Nanobody variants against a Fischerella thermalis tetratricopeptide repeat protein

An arginine stood out among the isoleucines and tyrosines of the helical binding site on this target, a tetratricopeptide repeat protein from Fischerella thermalis (possibly just one domain of it).

Target sequence: MNRGIAYYRQGKYDLAIADYNQTLSINSKSVDAYINRGIAYRRQGKYKLAIADYHRAISFTNTTCHTAFYQNKSDHT

Starting nanobody: QVKLQESGGGLVQPGESLTLSCAVSVRSFGDILVGWYRQAPGKQREMVASILDEDYISYLDSVKGRFTVSRDNTKNTVKLQMNSLKPEDTAIYYCNALVIRIGGASSYWGQGTQVTVSS

In silico complex, binder last:
């Protein structure tokens, strides 16, 4: 996933998505990977795929609290 | 910083209509995906309708053609118009806002509003 974030920041969205896919093949419940893949899909204009990934990430959240997804986890507090 | 309030739920007869509203109090430099979800007792929560920007709308197959989601940017409100209501639509309806911005995203839930369609 860290290499995928670097690819995304370089505008290499296909390479970013490939790394996020690898993360998801290992952990199919990685909320961060779904969000990041959705963001990359949106940058490619693939809005239906982006929305599907966003909904998948949302499905793991609790209705009684907010959930934050970070590309940089230093902001959690 | 983000507050969501649902309103408009109630008890109706089959075939009647309701309009749900979600007030989304947020400022963002990125995209906001707003979705309506519902959960009936003993069932998993399911997405009913969502809107990303003004152009990208999704519906659960069973509500397509009956429900319409729309955004009123003048009041920062997302509405769900529910027509031809059926007893199967009975659930608590939740609004979710996914705020997507530089450095990450955040998911916020409202408290829910009850919709009951008599059988």
């Amino acid at each position: 996933m860290n290499r995928g974030i670097a690819y995304y920041r370089q505008g290499k969205y296909d390479l970013a998505i490939a790394d996020y896919n690898q993360t998801l093949s290992i952990n199919s419940k990685s909320v961060d990977a779904y969000i990041n893949r959705g963001i990359a899909y949106r940058r490619q204009g693939k809005y239906k795929l982006a929305i599907a990934d966003y909904h998948r990430a949302i499905s793991f959240t609790n209705t009684t609290c907010h959930t934050a997804f970070y590309q940089n986890k230093s902001d959690h507090t | 910083q983000v507050k969501l309030q649902e309103s408009g739920g109630g008890l109706v007869q089959p075939g009647e209509s309701l309009t749900l509203s979600c007030a989304v109090s947020v400022r963002s430099f990125g995209d906001i995906l707003v979705g309506w979800y519902r959960q009936a007792p003993g069932k998993q929560r399911e997405m009913v309708a969502s809107i990303l920007d003004e152009d990208y709308i999704s519906y659960l197959d069973s509500v397509k053609g009956r429900f319409t989601v729309s955004r009123d940017n003048t009041k920062n409100t997302v509405k769900l118009q529910m027509n031809s209501l059926k007893p199967e639509d009975t659930a608590i309806y939740y609004c979710n806002a996914l705020v997507i911005r530089i450095g990450g995203a955040s998911s916020y839930w409202g408290q829910g509003t009850q919709v009951t369609v008599s059988s």

All structures and outcomes here were computed, and no affinity was measured. Numbering runs sequentially along each chain, with no antibody scheme. Each variant was built on the baseline, the best design up to that point.

At the start, the binder's D31 (CDR1) and D53 (CDR2) formed salt bridges with that arginine, target R42. Its framework covered target H55 and I58, and CDR3 lay across target I35, I39 and Y54.

G104N replaced a CDR3 glycine that grazed target F69, Y70 and Q71. The mutation improved predicted binding and was kept. The asparagine only brushed target Y70, and binder G103 lost its backbone hydrogen bond to target Q71, but binder I102 now packed against target I5, Y8 and N36. A less flexible residue probably helped the loop settle its isoleucine there.

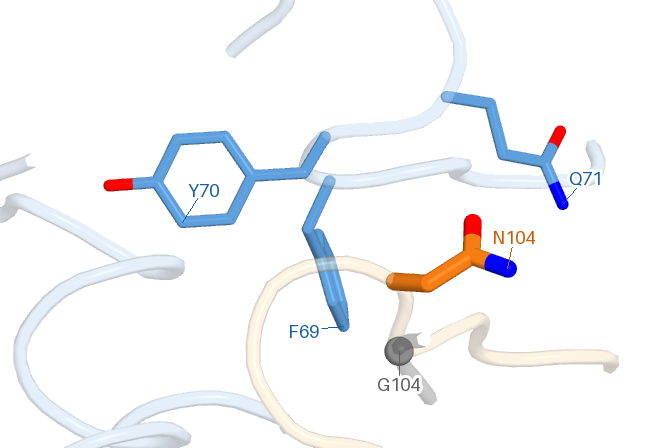
G104N near target F69, Y70 and Q71, with the old residue gray, the new one orange and the target's residues blue. The close-ups each come from a single predicted structure, whose polar contacts are dashed; the discussion ignores those that don't recur across predictions.

G103R+A105G changed CDR3 residues whose backbones hydrogen-bonded to target N36 and F69, respectively, with the alanine also touching target I35. Predicted affinity rose, and both mutations were carried forward. The arginine lay against target I5, despite the like charge of target R9 nearby. Binder S107 left target T67 and F69 to hydrogen-bond with T61. The added reach or the loop's rearrangement may have helped.

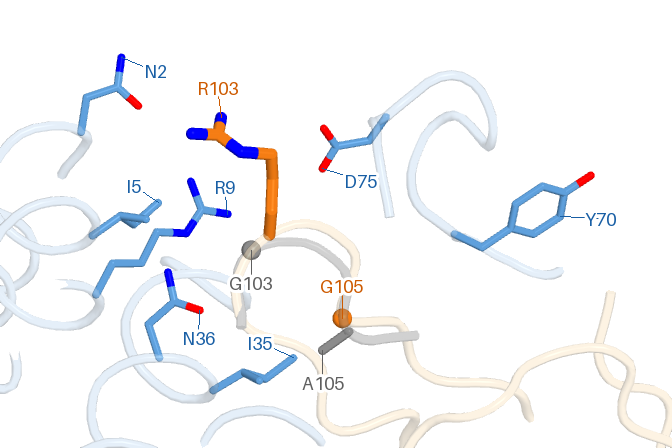
G103R+A105G, with target residues including I5, R9, I35 and N36.

In Y56W+L98M+R103Y+Y108H, the old CDR2 tyrosine rested on target Y47. In CDR3, the leucine sat on target I35, Y54 and I58, the arginine on target I5, and the tyrosine had no steady partner. The binding outlook was strongly negative in the prediction. The replacements largely kept those contacts, and the tryptophan added target I51, but binder I102 came off target I5. The contacts did not explain so large a drop.

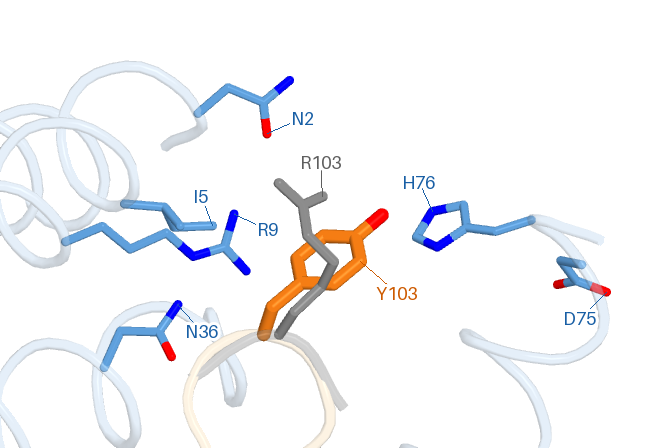
R103Y, with target residues including N2, I5, R9 and N36.

D53S+E54D+S106D+S107A altered both CDR2 and CDR3. Binder D53 by now only skimmed target R42, E54 had no lasting contact, S106 grazed target I35, and S107 hydrogen-bonded to target T61. With these mutations, predicted affinity rose, and the variant became the baseline. Binder D54 formed a salt bridge with target R42 and a hydrogen bond with Y47. Binder L52 gained packing on target Y47 and Y54, and binder Y37 bonded to target H55. A better-placed carboxylate was a plausible cause, though it was not tested alone.

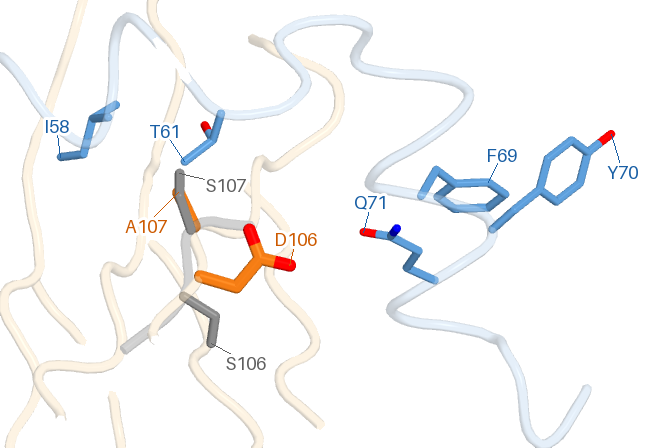
S106D+S107A, with target residues including I58, T61 and F69.

S53N+R103G+N104G replaced a serine at the fringe of target R42, an arginine that hydrogen-bonded to target N2 and lay on I5, and an asparagine whose backbone bonded to target D32. Affinity was estimated to be lower than the baseline's. Both glycines made backbone hydrogen bonds to target N36, but binder D54 lost its salt bridge and L52 left target Y47 and Y54. A looser grip by both loops may have been responsible.

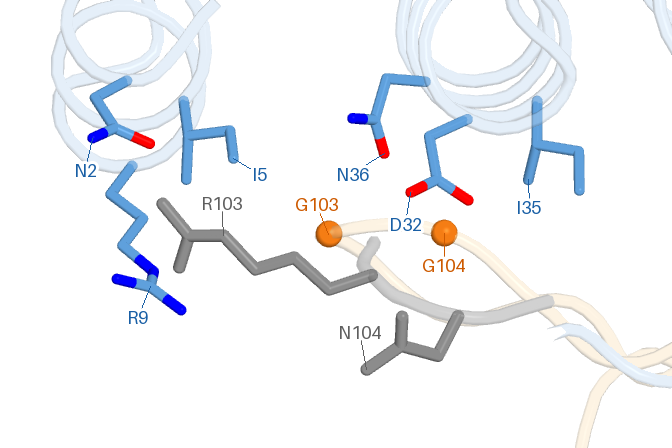
R103G+N104G, with target residues including N2, I5, D32 and N36.

R101Y+R103G exchanged CDR3 arginines, the first lightly touching target I35, N36 and I39, the second contacting target N2 and I5. It greatly weakened predicted binding. The tyrosine made no closer contact than its predecessor, and binder G103 bonded to target N36 while I102 lost its own backbone bond there. The drop exceeded that of the previous R103G variant, which cast suspicion on R101Y without isolating it.

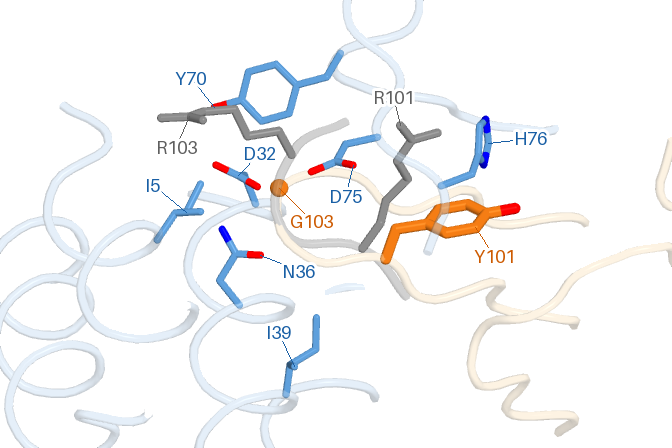
R101Y+R103G, with target residues including I5, N36 and I39.

S50N+L98F enlarged a CDR2 serine at the edge of target I51 and H55, and the CDR3 leucine on target I35, Y54 and I58. Computed affinity fell steeply. The phenylalanine reached target A57 as well, but the pose shifted, pulling binder Y37 and N96 off target I58 and binder M47 off target H55. Extra bulk at either position may have levered the surfaces apart.

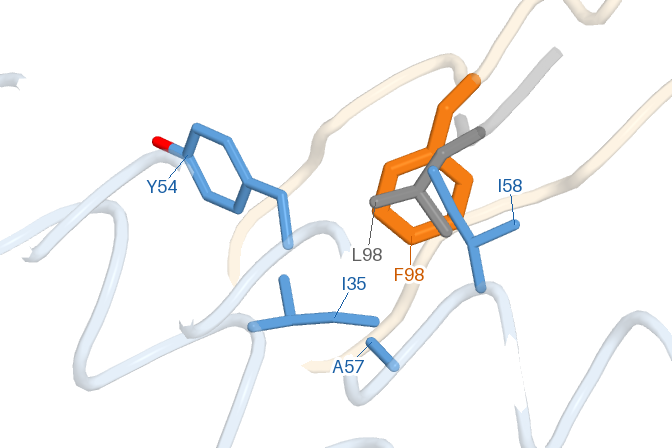
L98F among target I35, Y54, A57 and I58.

R27H+S50Y+R103N changed a CDR1 arginine with no steady contact, the same serine near target I51 and H55, and the arginine on target N2 and I5. The modelled outlook for binding was very poor. The tyrosine packed against target I51 and the asparagine bonded to target R9, but in a shifted pose, binder D54 lost its bonds to target R42 and Y47. As with S50N, crowding at binder position 50 was a possible cause.

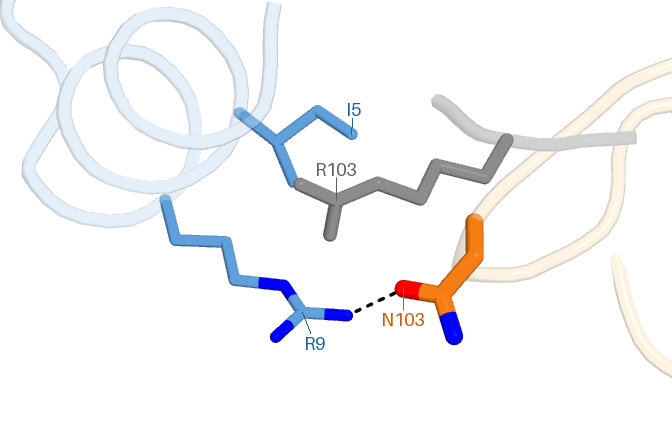
R103N near target I5 and R9, with the old binder laid onto the new pose.

Y56G removed the CDR2 ring that lay on target Y47 and I51. Without it, predicted affinity fell. The glycine made no steady contact, the pose moved, and binder L52 lost its packing and D54 its hydrogen bond with target Y47. The ring apparently both covered hydrophobic surface and held its neighbors in place.

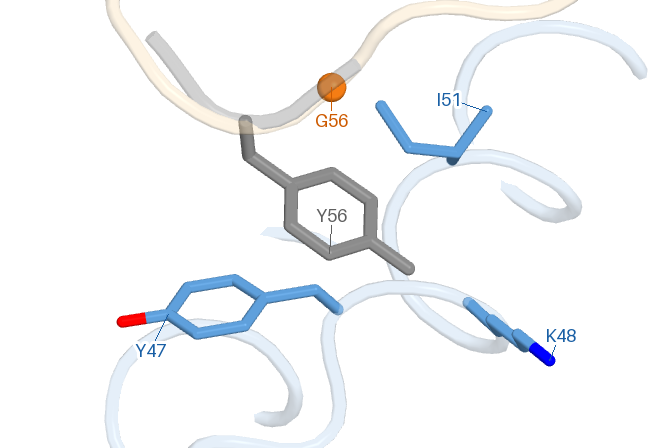
Y56G beside target Y47, K48 and I51.

G105T added a branched side chain where CDR3 passed lightly over target D32 and I35. The variant's estimated affinity was below the baseline's. The threonine packed on target I35 and binder Y108 on target H66, yet binder L52 lost target Y54. The loop probably needed glycine's small size or backbone freedom more than the extra contact.

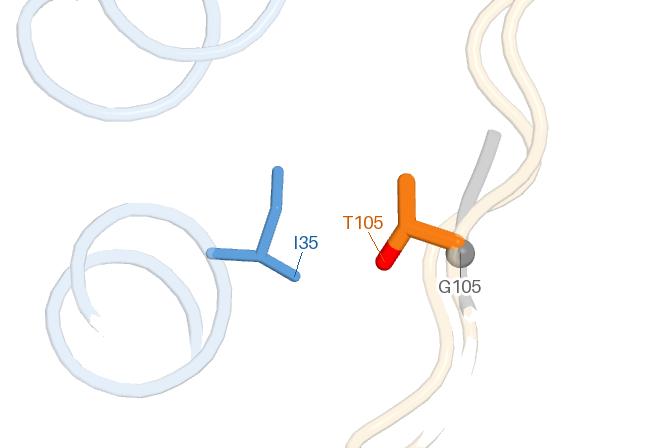
G105T next to target I35.

L52G+L98V+I102D altered a set of hydrophobic residues. Binder L52 touched target R42, Y47, I51 and Y54, binder L98 touched target I35, Y54 and I58, and binder I102 touched target I5, Y8 and I39. The combination severely weakened predicted binding. No reliable pose emerged, so new contacts could not be read. Shrinking the leucines and putting a charge against nonpolar surface could each have contributed.

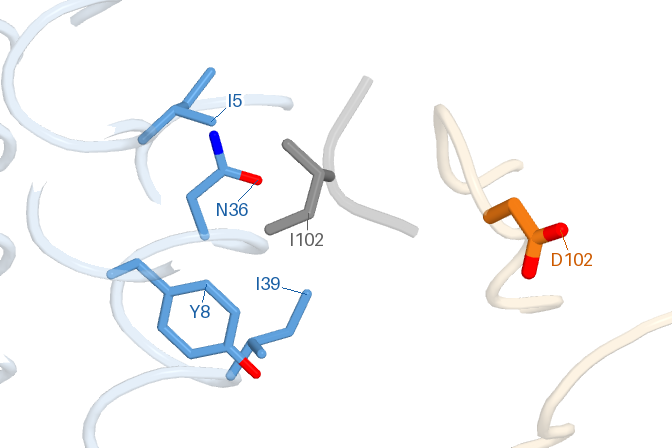
I102D near target I5, Y8, N36 and I39, with the variant laid onto the earlier design's pose.

D55G+R101Y+R103G combined a change to a CDR2 aspartate lacking steady contacts with replacement of the arginines beside target I35, N36 and I39 and on target N2 and I5. Predicted affinity dropped far below the baseline's. Binder I102 again lost its bond to target N36, and L52 came off target I51 and Y54. The resemblance to R101Y+R103G suggested that this pair was the main cause.

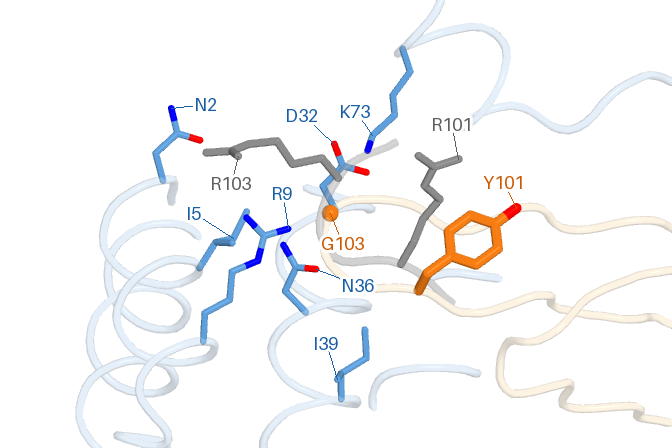
R101Y+R103G, with target residues including N2, I5, N36 and I39.

D31F+D54Q removed the CDR1 and CDR2 carboxylates paired with target R42, the latter also bonded to target Y47. The predicted effect on binding was negative. The phenylalanine leaned on target R42, the glutamine found no partner, and the pose shifted, costing binder Y37 its bond to target H55. Packing against the arginine seemed a poor substitute for balancing its charge.

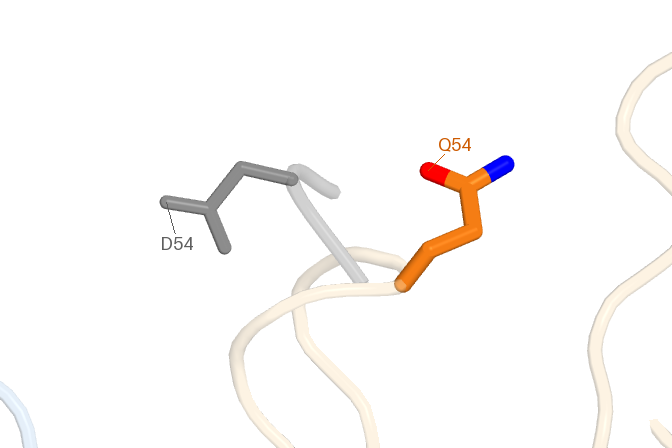
D54Q with the old binder laid onto the new pose, and no target residue near enough to draw.

D106G replaced a CDR3 aspartate with no regular target contact. Predicted affinity stayed about where it was, and the baseline was retained. The glycine grazed target I35, while binder I102 lost its bond to target N36 and R103 left target I5. Neither those contacts nor the aspartate appeared essential in themselves.

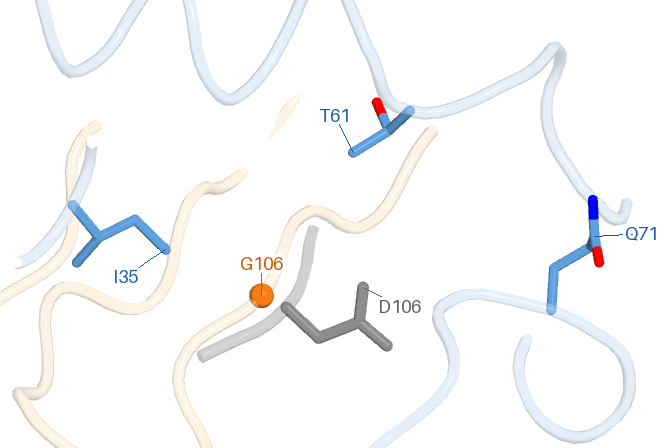
D106G near target I35, T61 and Q71.

R27Y+L33W+D54G+Y56G spanned CDR1 and CDR2. Binder R27 had no steady partner, L33 touched target Y54, D54 bonded to target R42 and Y47, and Y56 covered target Y47 and I51. Affinity was estimated to be much lower than the baseline's. The tryptophan spread over target I51, Y54, H55 and I58, but the glycines held nothing, and binder D31 lost its salt bridge too. Stripping CDR2 probably outweighed the added packing, since Y56G alone had already been unfavorable.

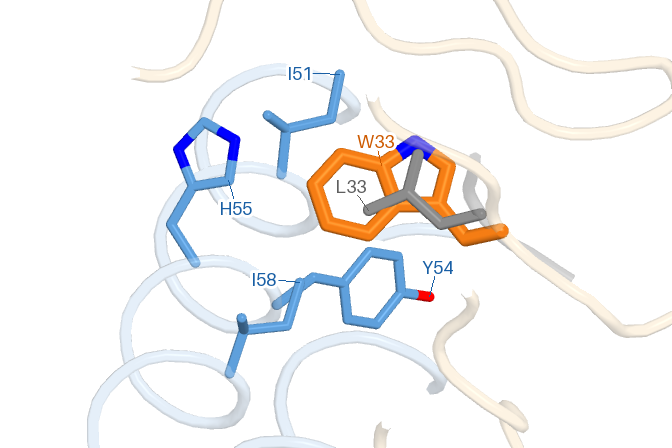
L33W against target I51, Y54, H55 and I58.

S28T+F29P+I32L changed CDR1 residues that had no steady contact with the target. It improved predicted binding and became the baseline. The new residues made no steady contact either, although binder R103 was no longer close to target R9. Reduced repulsion or a proline-stiffened loop might have helped, but the contacts gave no firm explanation.

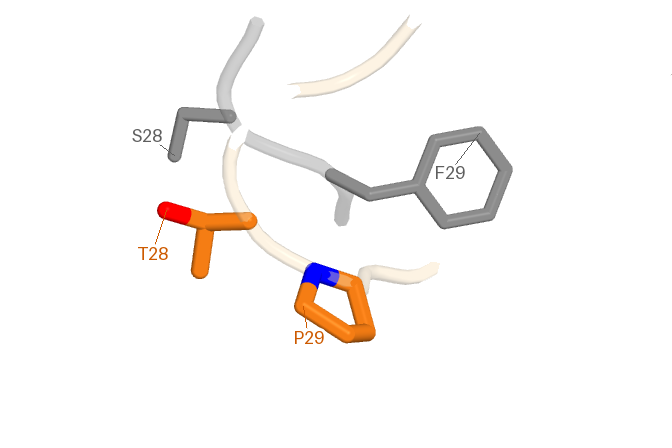
S28T+F29P, with no target residue near enough to draw.

I102L+G105A changed the CDR3 isoleucine on target I5, Y8, N36 and I39, and the glycine skimming target V31, D32 and I35. Computed affinity fell. The alanine packed on target I35 and Y70, but the pose shifted. The leucine missed target I5 and lost the backbone bond to N36, and binder N104 lost its bond to target D32. The result fitted a preference for glycine at 105, though the leucine may have shared the blame.

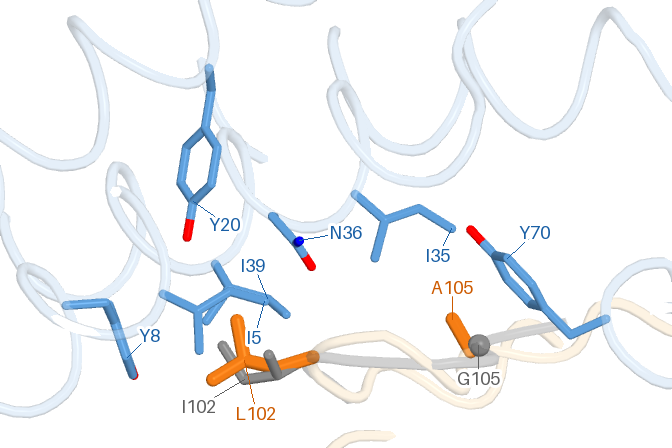
I102L+G105A, with target residues including I5, Y8, I35, N36 and Y70.

The best design overall carried S28T+F29P+I32L+D53S+E54D+G103R+G104N+A105G+S106D+S107A. Its interface was modelled with confidence, and its predicted binding was far better than that of the start.

Final nanobody: QVKLQESGGGLVQPGESLTLSCAVSVRTPGDLLVGWYRQAPGKQREMVASILSDDYISYLDSVKGRFTVSRDNTKNTVKLQMNSLKPEDTAIYYCNALVIRIRNGDAYWGQGTQVTVSS

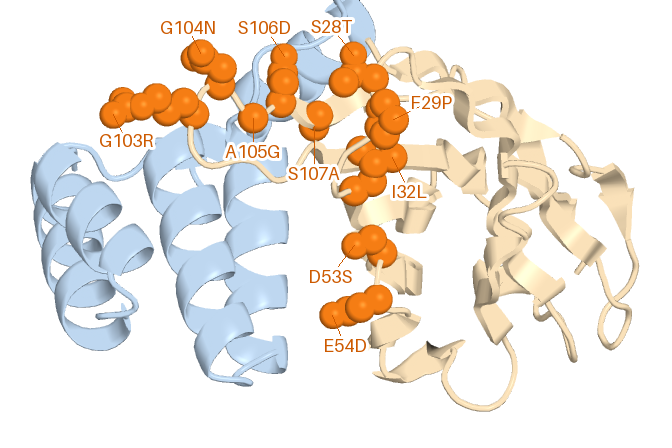
The final complex, with the target pale blue, the binder pale orange and side chains that differ from the start as orange spheres.

The predictions favored a binder that met target R42 with carboxylates at positions 31 and 54 and covered target Y47 and I51 with a tyrosine at 56. Aliphatic side chains carried much of the rest: binder L33 and L52 on target I51 and Y54, binder L98 and I100 across target I35, I39, Y54 and I58, and binder I102 by target I5 and Y8. The binder's framework Y37, M47 and W109 covered target H55 and I58. In CDR3, the favored residues were asparagine at 104, glycine at 105 and, less certainly, arginines at 101 and 103, while 106 accepted either aspartate or glycine. The predictions argued against removing the ring at 56, losing the acids around target R42, or adding a side chain at 105. Variants that enlarged binder position 50 or replaced L98 also fared badly, though always alongside other mutations.